An arginine on one of the target's strands reached toward the end of a binder helix and hydrogen-bonded to its backbone, beside a patch of hydrophobic residues and histidines. The target was a Cupin 2 conserved barrel domain protein from Cyanophyceae, and the binder was a 63-residue minibinder. All structures and outcomes here were computed, and none was measured.

Target sequence: MVATLASPPTTSIHLPDLIQYPASGVYSRILARDAVCRSSLFCLTAGTEIDKHTAPHNATIHIVEGAGKLTFQNEARFLEAGRFITVPAQIPYAIKALSNMTFVLTHSVNI

Starting binder sequence: SIEEIAKEIRKKFKNGEPKSFMDVIEFLLFDAPYPDEEIELFQDSDGRLFFKDKDGNKIYLNQ

Predicted structure:
Amino acid sequence: MVATLASPPTTSIHLPDLIQYPASGVYSRILARDAVCRSSLFCLTAGTEIDKHTAPHNATIHIVEGAGKLTFQNEARFLEAGRFITVPAQIPYAIKALSNMTFVLTHSVNI
Amino acid sequence: SIEEIAKEIRKKFKNGEPKSFMDVIEFLLFDAPYPDEEIELFQDSDGRLFFKDKDGNKIYLNQ
Repeated sequence: MVATLASPPTTSIHLPDLIQYPASGVYSRILARDAVCRSSLFCLTAGTEIDKHTAPHNATIHIVEGAGKLTFQNEARFLEAGRFITVPAQIPYAIKALSNMTFVLTHSVNI
Repeated sequence: SIEEIAKEIRKKFKNGEPKSFMDVIEFLLFDAPYPDEEIELFQDSDGRLFFKDKDGNKIYLNQ
């Protein structure tokens, strides 16, 4: 708690330097976290699926590179670099990588 | 430590929690201790989740 009262350090990350794709599956790492915001990098090797799941936190998804498919609310949407998506808490969604695909996922904590 | 975090996750797996890669990520983000070091999470083609230690050894979470 005291740490949130201090001036937290700024974070500057050049995302292309961190991107890596495993032989199969998902690579993920934490980019930043503070008292209310948590961001992670996800690198999905082509063909990888993140099965339908729900989270108790609001999320944003920023596609950095690659192509994929997002499924939620009985709809599918194409994912491409530059796509910005918001997913409200408790809304289930699934992701499939059609190519090697990288995105940033940010969760926010309810206060 | 990474080993302590792995133990906590294995306990959760024994009872069917977490159900997915994303559930582990949320645990790391919100419930796990705050190490200064990177934590990298991997999934192989069989759906098995693992960390890598500093020597590159796989530490499986769902066994």

That arginine was the target's Arg33, which shared the end of the binder's second helix with target Arg38. Along that helix, binder Phe21, Met22 and Ile25 gathered around target Phe42, while the binder's first strand paired with target Val26 and Ser28. Each trial made swaps in the current lead, the best design up to that point, and was compared with it.

Trial 1, F30Y+E40Y, ranked worse than the starting design. Binder Phe30, on the second helix, had packed against target Arg38, His57, His107 and Val109, and Glu40, on the first strand, had hydrogen-bonded to target Tyr27. The variant could not be placed reliably on the target, so its contacts offered no explanation.

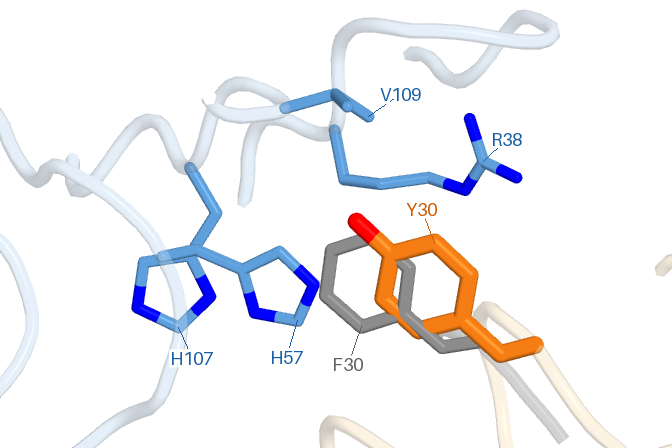
F30Y beside target Arg38, His57, His107 and Val109, with the old side chain gray, the new one orange and target residues blue. Throughout, dashed lines are the polar contacts of just the one model drawn; the text follows the consensus of the predictions, so the two can differ.

In trial 2, F30Y+I39K was predicted to destabilize the complex. Binder Ile39, in the loop before the first strand, had only grazed target Ser28, Arg29 and Ile30. The binding mode was again uncertain. The shared Tyr30 was a suspect, but had not been tested alone.

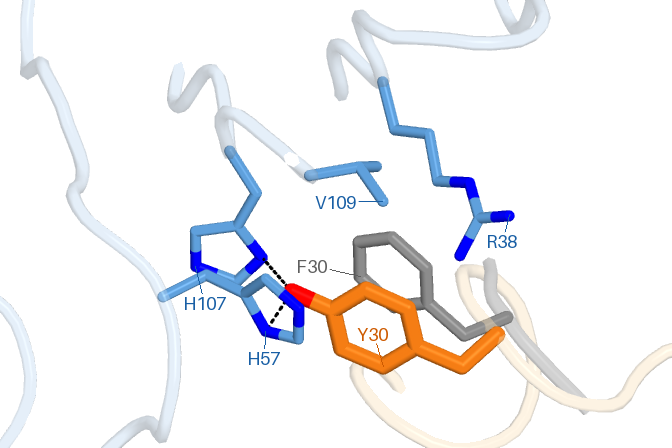
F30Y with target Arg38, His57, His107 and Val109.

With P18L+E26F+E38A+I39S in trial 3, the modelled interaction got much stronger. On the binder's helix, Glu26 had touched only target Ala55, whereas Phe26 packed against His53, Thr54, Ala55 and His107, a surface that plausibly suited a ring better than a carboxylate. Binder Ser39 formed a backbone hydrogen bond with target Ile30, extending the strand pairing, and binder Phe30 gained target Pro56. Ala38 gave up the binder's salt bridge to target Arg29, and position 18 stayed out of contact. No swap could take sole credit, and all four entered the current lead.

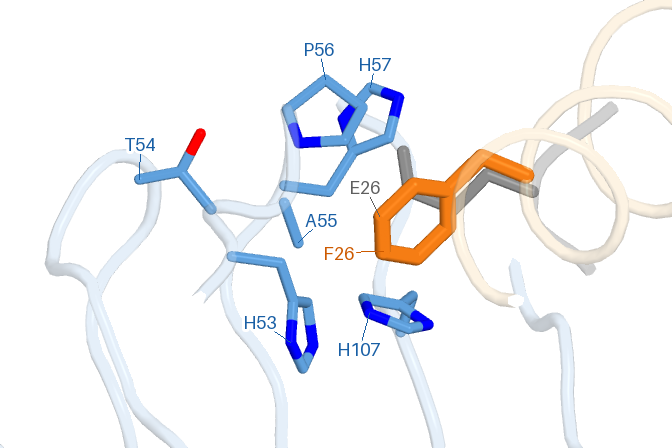
E26F among target His53, Thr54, Ala55, Pro56, His57 and His107.

Trial 4, S39W+S45L, ranked far worse. Binder Trp39 kept the backbone bond to target Ile30 and added packing, but Leu45, in the loop after the strand, traded hydrogen bonds with target Ser24 for simple contact. Binder Leu41 also lost a bond to target Ser28. The added hydrophobic surface apparently did not repay these polar losses.

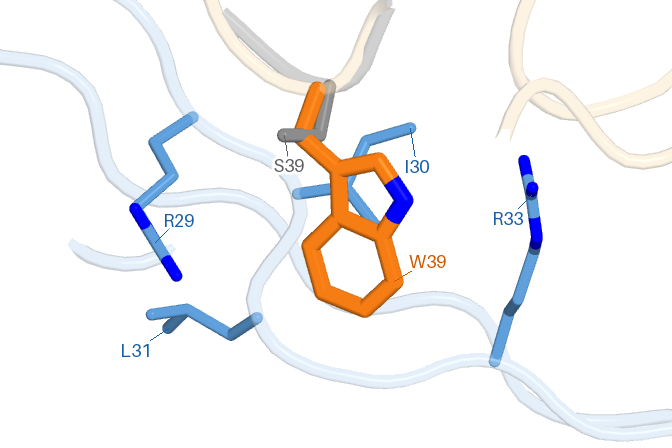
S39W near target Arg29, Ile30, Leu31 and Arg33.

The swaps of trial 5, F21I+D31W, were predicted to be very damaging. Binder Phe21 had spanned target Val26 and Phe42, but the shorter isoleucine reached only Val26. Trp31 found no steady partner where the binder's aspartate had brushed target Arg33. Losing the contact between aromatic rings was a likely cost, and binder Phe26 and Phe30 shed some packing too.

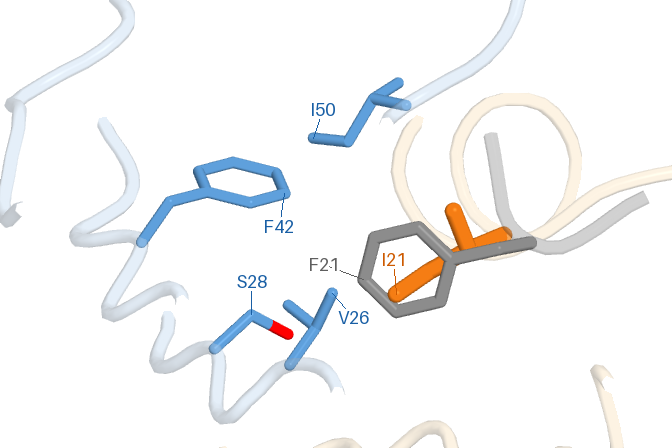
F21I with target Val26, Ser28, Phe42 and Ile50.

In trial 6, L28P+Y34H greatly weakened the modelled interaction. Binder His34, like the tyrosine before it, hardly met target Arg33. Pro28 lost the binder's backbone bond to that arginine, and neighboring Leu29 lost its bonds to target Arg33 and Arg38 and its packing on Ile30. Proline lacks an amide hydrogen and probably distorted the helix end, which new contacts farther up the helix did not offset.

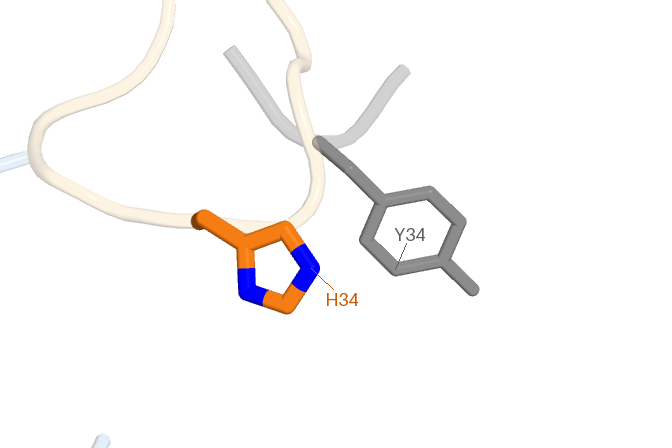
Y34H, with the old binder laid onto the new pose and no target residue close enough to draw.

Trial 7 combined F26V+F30S+D31Y+P35T and ranked far below the current lead. Binder Val26 and Ser30 only skimmed the histidine-rich surface that the phenylalanines had covered, and Tyr31 scarcely reached target Arg38. Backbone bonds to target Arg33 shifted from binder Leu28, Leu29 and Ala32 to Tyr34 and Thr35. Removing both rings was probably the main cost.

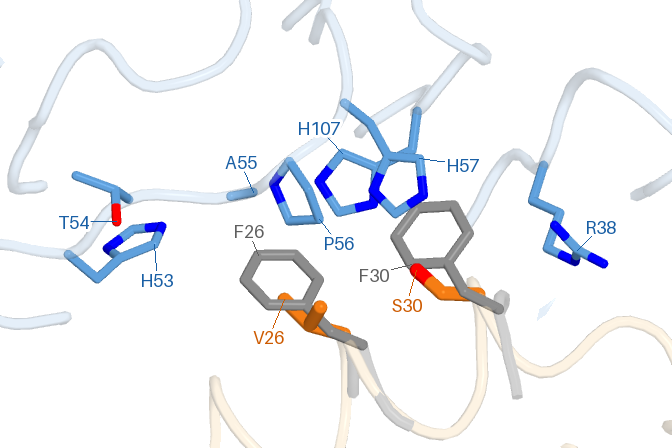
F30S and F26V facing target Arg38, His53, Thr54, Ala55, Pro56, His57 and His107.

Y34W+S39F, in trial 8, was predicted to destabilize the complex severely. Binder Trp34 gained packing against target Ile30 and Arg33, but Phe39 lost the backbone bond to Ile30, and binder Leu28 and Leu41 lost bonds to target Arg33 and Ser28. Size alone could not explain the broken pairing at position 39, since tryptophan had preserved it.

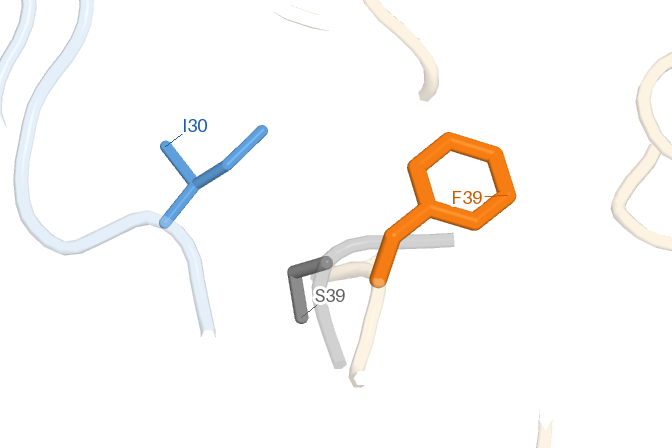
S39F beside target Ile30.

Trial 9, M22L+F30Y, ranked much worse. Binder Leu22 met the same target residues as methionine had: Phe42, Ile50 and His53. Binder Tyr30 kept target Arg38, His57 and His107 but lost Pro56 and Val109. Together with the earlier Tyr30 variants, this suggested that a hydroxyl fitted poorly against these nonpolar neighbors, although the swap was never isolated.

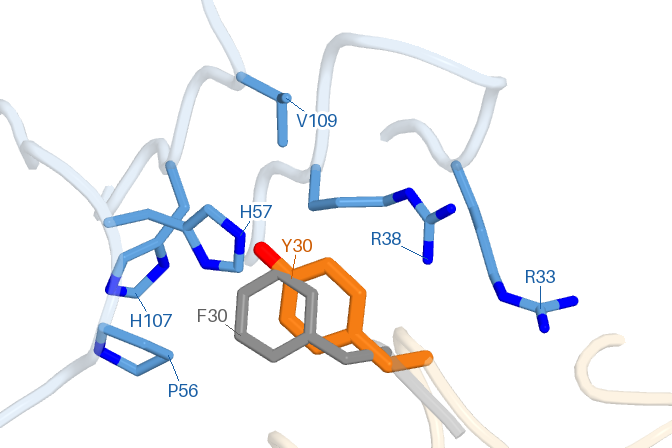
F30Y amid target Arg33, Arg38, Pro56, His57, His107 and Val109.

The modelled interaction got weaker with D31S+E40R in trial 10. Binder position 31 remained marginal. In the current lead, binder Glu40 hydrogen-bonded to target Tyr27 and formed a salt bridge with Arg29. Arginine kept the packing but lost both polar interactions and placed a positive charge near Arg29, making repulsion a reasonable explanation.

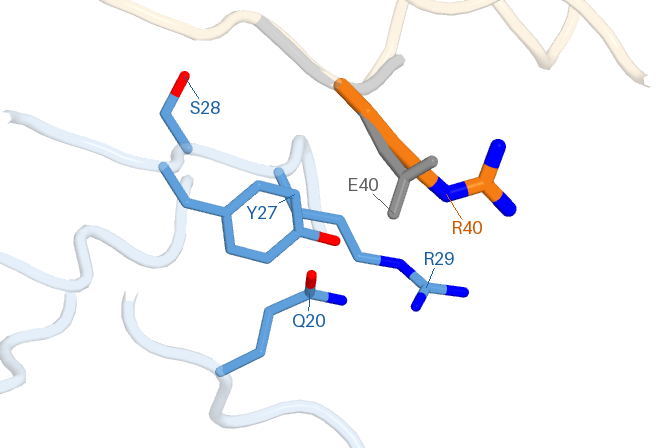
E40R beside target Gln20, Tyr27, Ser28 and Arg29.

In trial 11, I25L+F26S+D31Q+S39I was predicted to be highly damaging. Binder Leu25 still packed on target Phe42, and Gln31 made no lasting contact. Ser26 left the binder without its packing around target His53 and His107, while Ile39 lost the backbone bond to target Ile30. Both features gained in trial 3 had gone, which probably accounted for the drop.

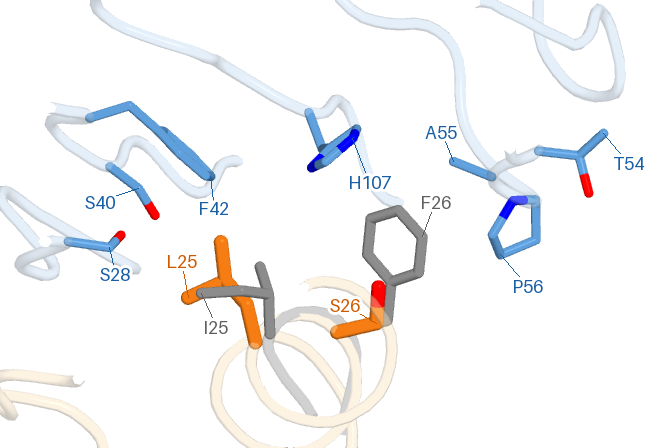
F26S and I25L with target Ser28, Ser40, Phe42, Thr54, Ala55, Pro56 and His107.

Trial 12, A32P+E40D, ranked worse. The shorter Asp40 preserved the binder's hydrogen bond to target Tyr27 and salt bridge with Arg29, losing only its packing on Arg29. Pro32, in the loop after the helix, lost alanine's backbone bond to target Arg33, as did binder Leu29. A disturbed backbone around that arginine seemed the likelier cause.

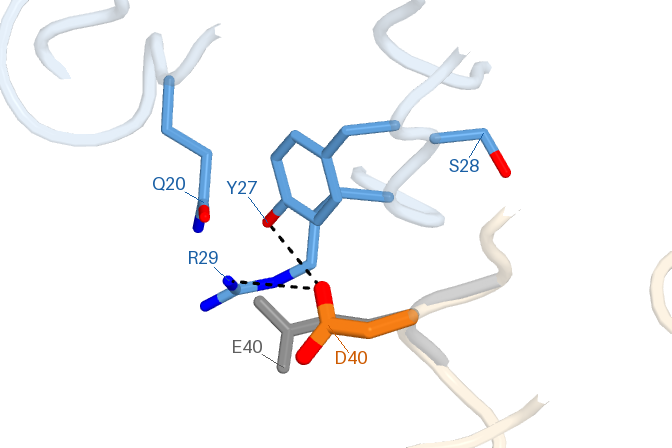
E40D near target Gln20, Tyr27, Ser28 and Arg29.

S39V+Q43E weakened the modelled interaction in trial 13. Binder Glu43 maintained the strand's backbone pairing with target Val26. Binder Val39, branched next to the backbone like isoleucine, failed to pair with target Ile30, and binder Leu41 and Ser45 each lost a hydrogen bond. The change at position 39 may have loosened the strand as a whole.

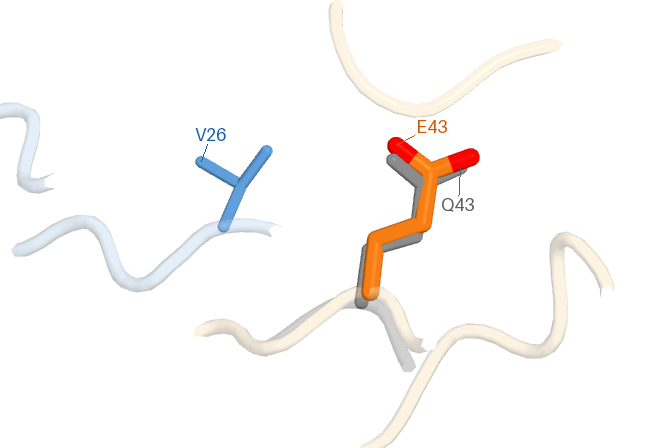
Q43E next to target Val26.

Trial 14, F26M+S39Q, was predicted to destabilize the complex. Binder Gln39 kept the backbone bond to target Ile30. Binder Met26, however, reached only target His107, giving up His53, Thr54 and Ala55, and binder Phe30 lost target Pro56. A flexible hydrophobic chain seemed an incomplete substitute for a broad ring.

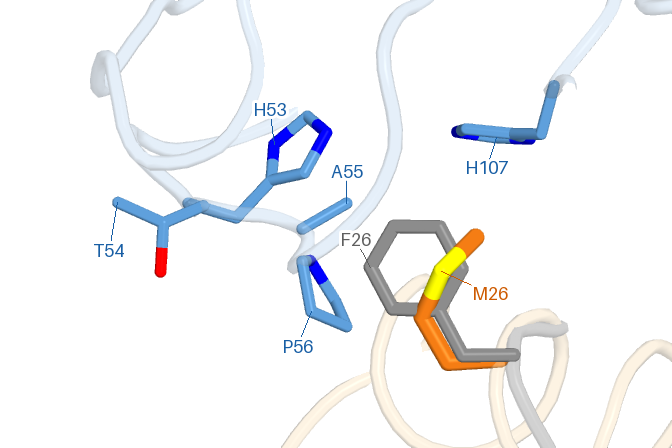
F26M facing target His53, Thr54, Ala55, Pro56 and His107.

In trial 15, Y34N+L49I ranked better. Binder Tyr34 had only brushed target Arg33 in the current lead, and Asn34 had no steady partner. Position 49, on the binder's second strand, made no lasting target contact before or after. The contacts did not explain the gain, and both swaps were carried into the current lead.

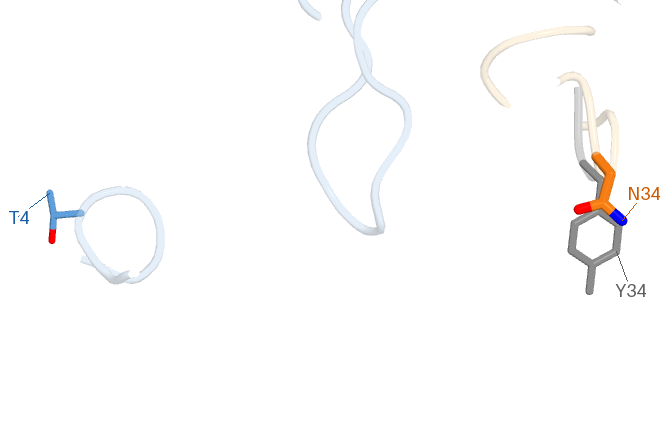
Y34N with target Thr4.

Q43E+Y60F, in trial 16, was predicted to be tolerated, ranking about level with the current lead, which was retained. Binder Glu43 again paired with target Val26 through its backbone, and position 60, on the third strand, stayed clear of the target. This pointed toward Val39 as the liability in trial 13, although the background had changed.

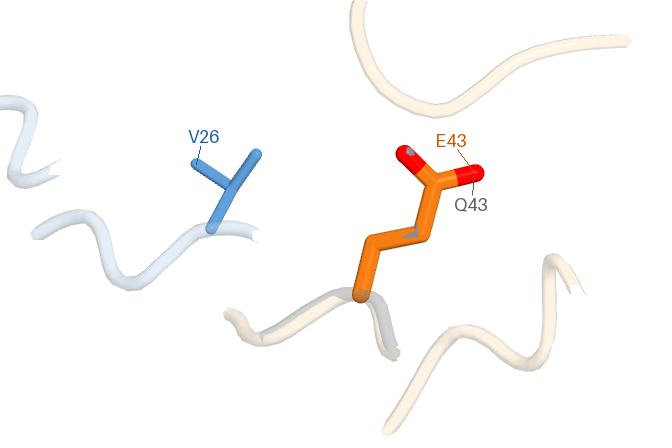
Q43E alongside target Val26.

With M22F+F26S+A32F+S39I in trial 17, the modelled interaction got far weaker. Binder Phe22 kept methionine's partners and added target Leu105. However, Ser26 lost the binder's packing on target His53, Ala55, Pro56 and His107, while Phe32 and Ile39 lost backbone bonds to target Arg33 and Ile30. Any benefit from the larger residue at position 22 was hidden by the accompanying swaps.

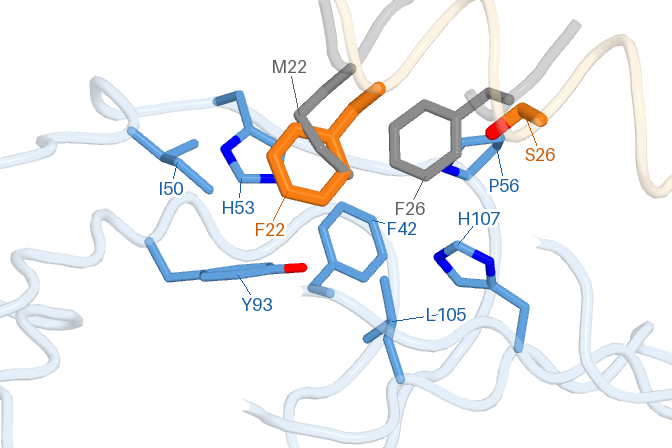
M22F and F26S with target Phe42, Ile50, His53, Pro56, Tyr93, Leu105 and His107.

Trial 18, E40Q+Q43H, ranked worse. Binder His43 kept the backbone pairing with target Val26. Binder Gln40 retained the hydrogen bond to target Tyr27 and the packing on Tyr27 and Arg29, but could not form the salt bridge. With the shape nearly unchanged, the missing negative charge was the probable cost.

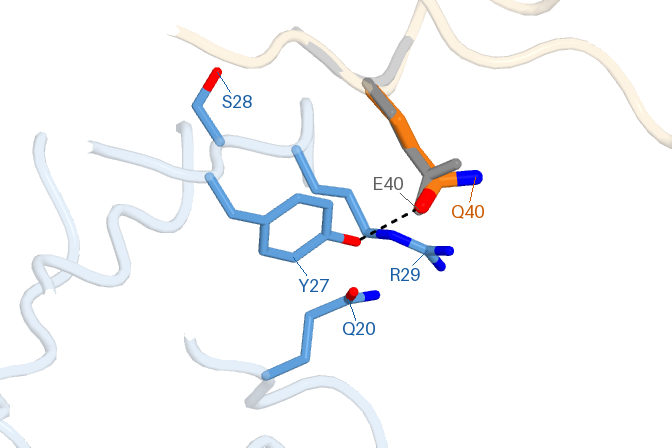
E40Q with target Gln20, Tyr27, Ser28 and Arg29.

The best design overall came from trial 15 and carried P18L+E26F+Y34N+E38A+I39S+L49I. It ranked far better than the start, and its interface was predicted with confidence.

Final binder sequence: SIEEIAKEIRKKFKNGELKSFMDVIFFLLFDAPNPDEASELFQDSDGRIFFKDKDGNKIYLNQ

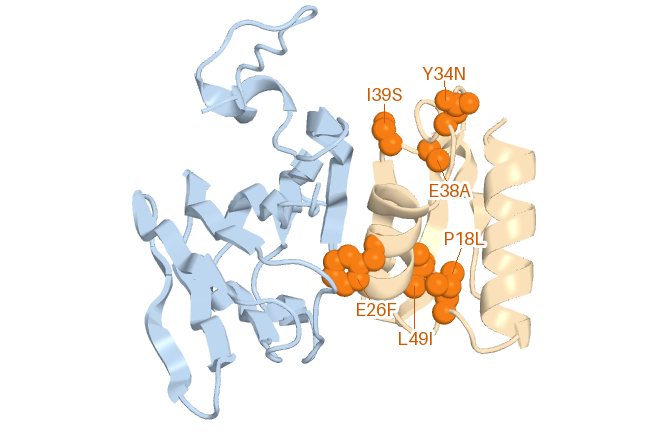
The whole final complex, with the target pale blue, the binder pale orange and side chains that differ from the start as orange spheres.

For this target, the predictions favored a hydrophobic helix face beside a paired strand, with the caution that every swap was tested in combination. On the helix, they favored phenylalanine at binder positions 26 and 30, covering target His53, Ala55, Pro56, His57, His107 and Val109, and Phe21, Met22 and Ile25 around target Phe42. Designs with smaller residues at 21, 26 or 30, or tyrosine at 30, ranked worse. The backbone of binder residues 28, 29 and 32 served target Arg33, with Leu29 also bonding to Arg38, and proline at 28 or 32 appeared best avoided.

Along the strand, the predictions favored backbone pairing of binder positions 39, 41 and 43 with target Ile30, Ser28 and Val26. The preferred side chains were serine at 39 rather than a branched or bulky one, glutamate at 40 facing target Tyr27 and Arg29 rather than a neutral or positive one, and serine at 45 to hydrogen-bond with target Ser24. Extra hydrophobic contact that came at the expense of these hydrogen bonds was not predicted to pay.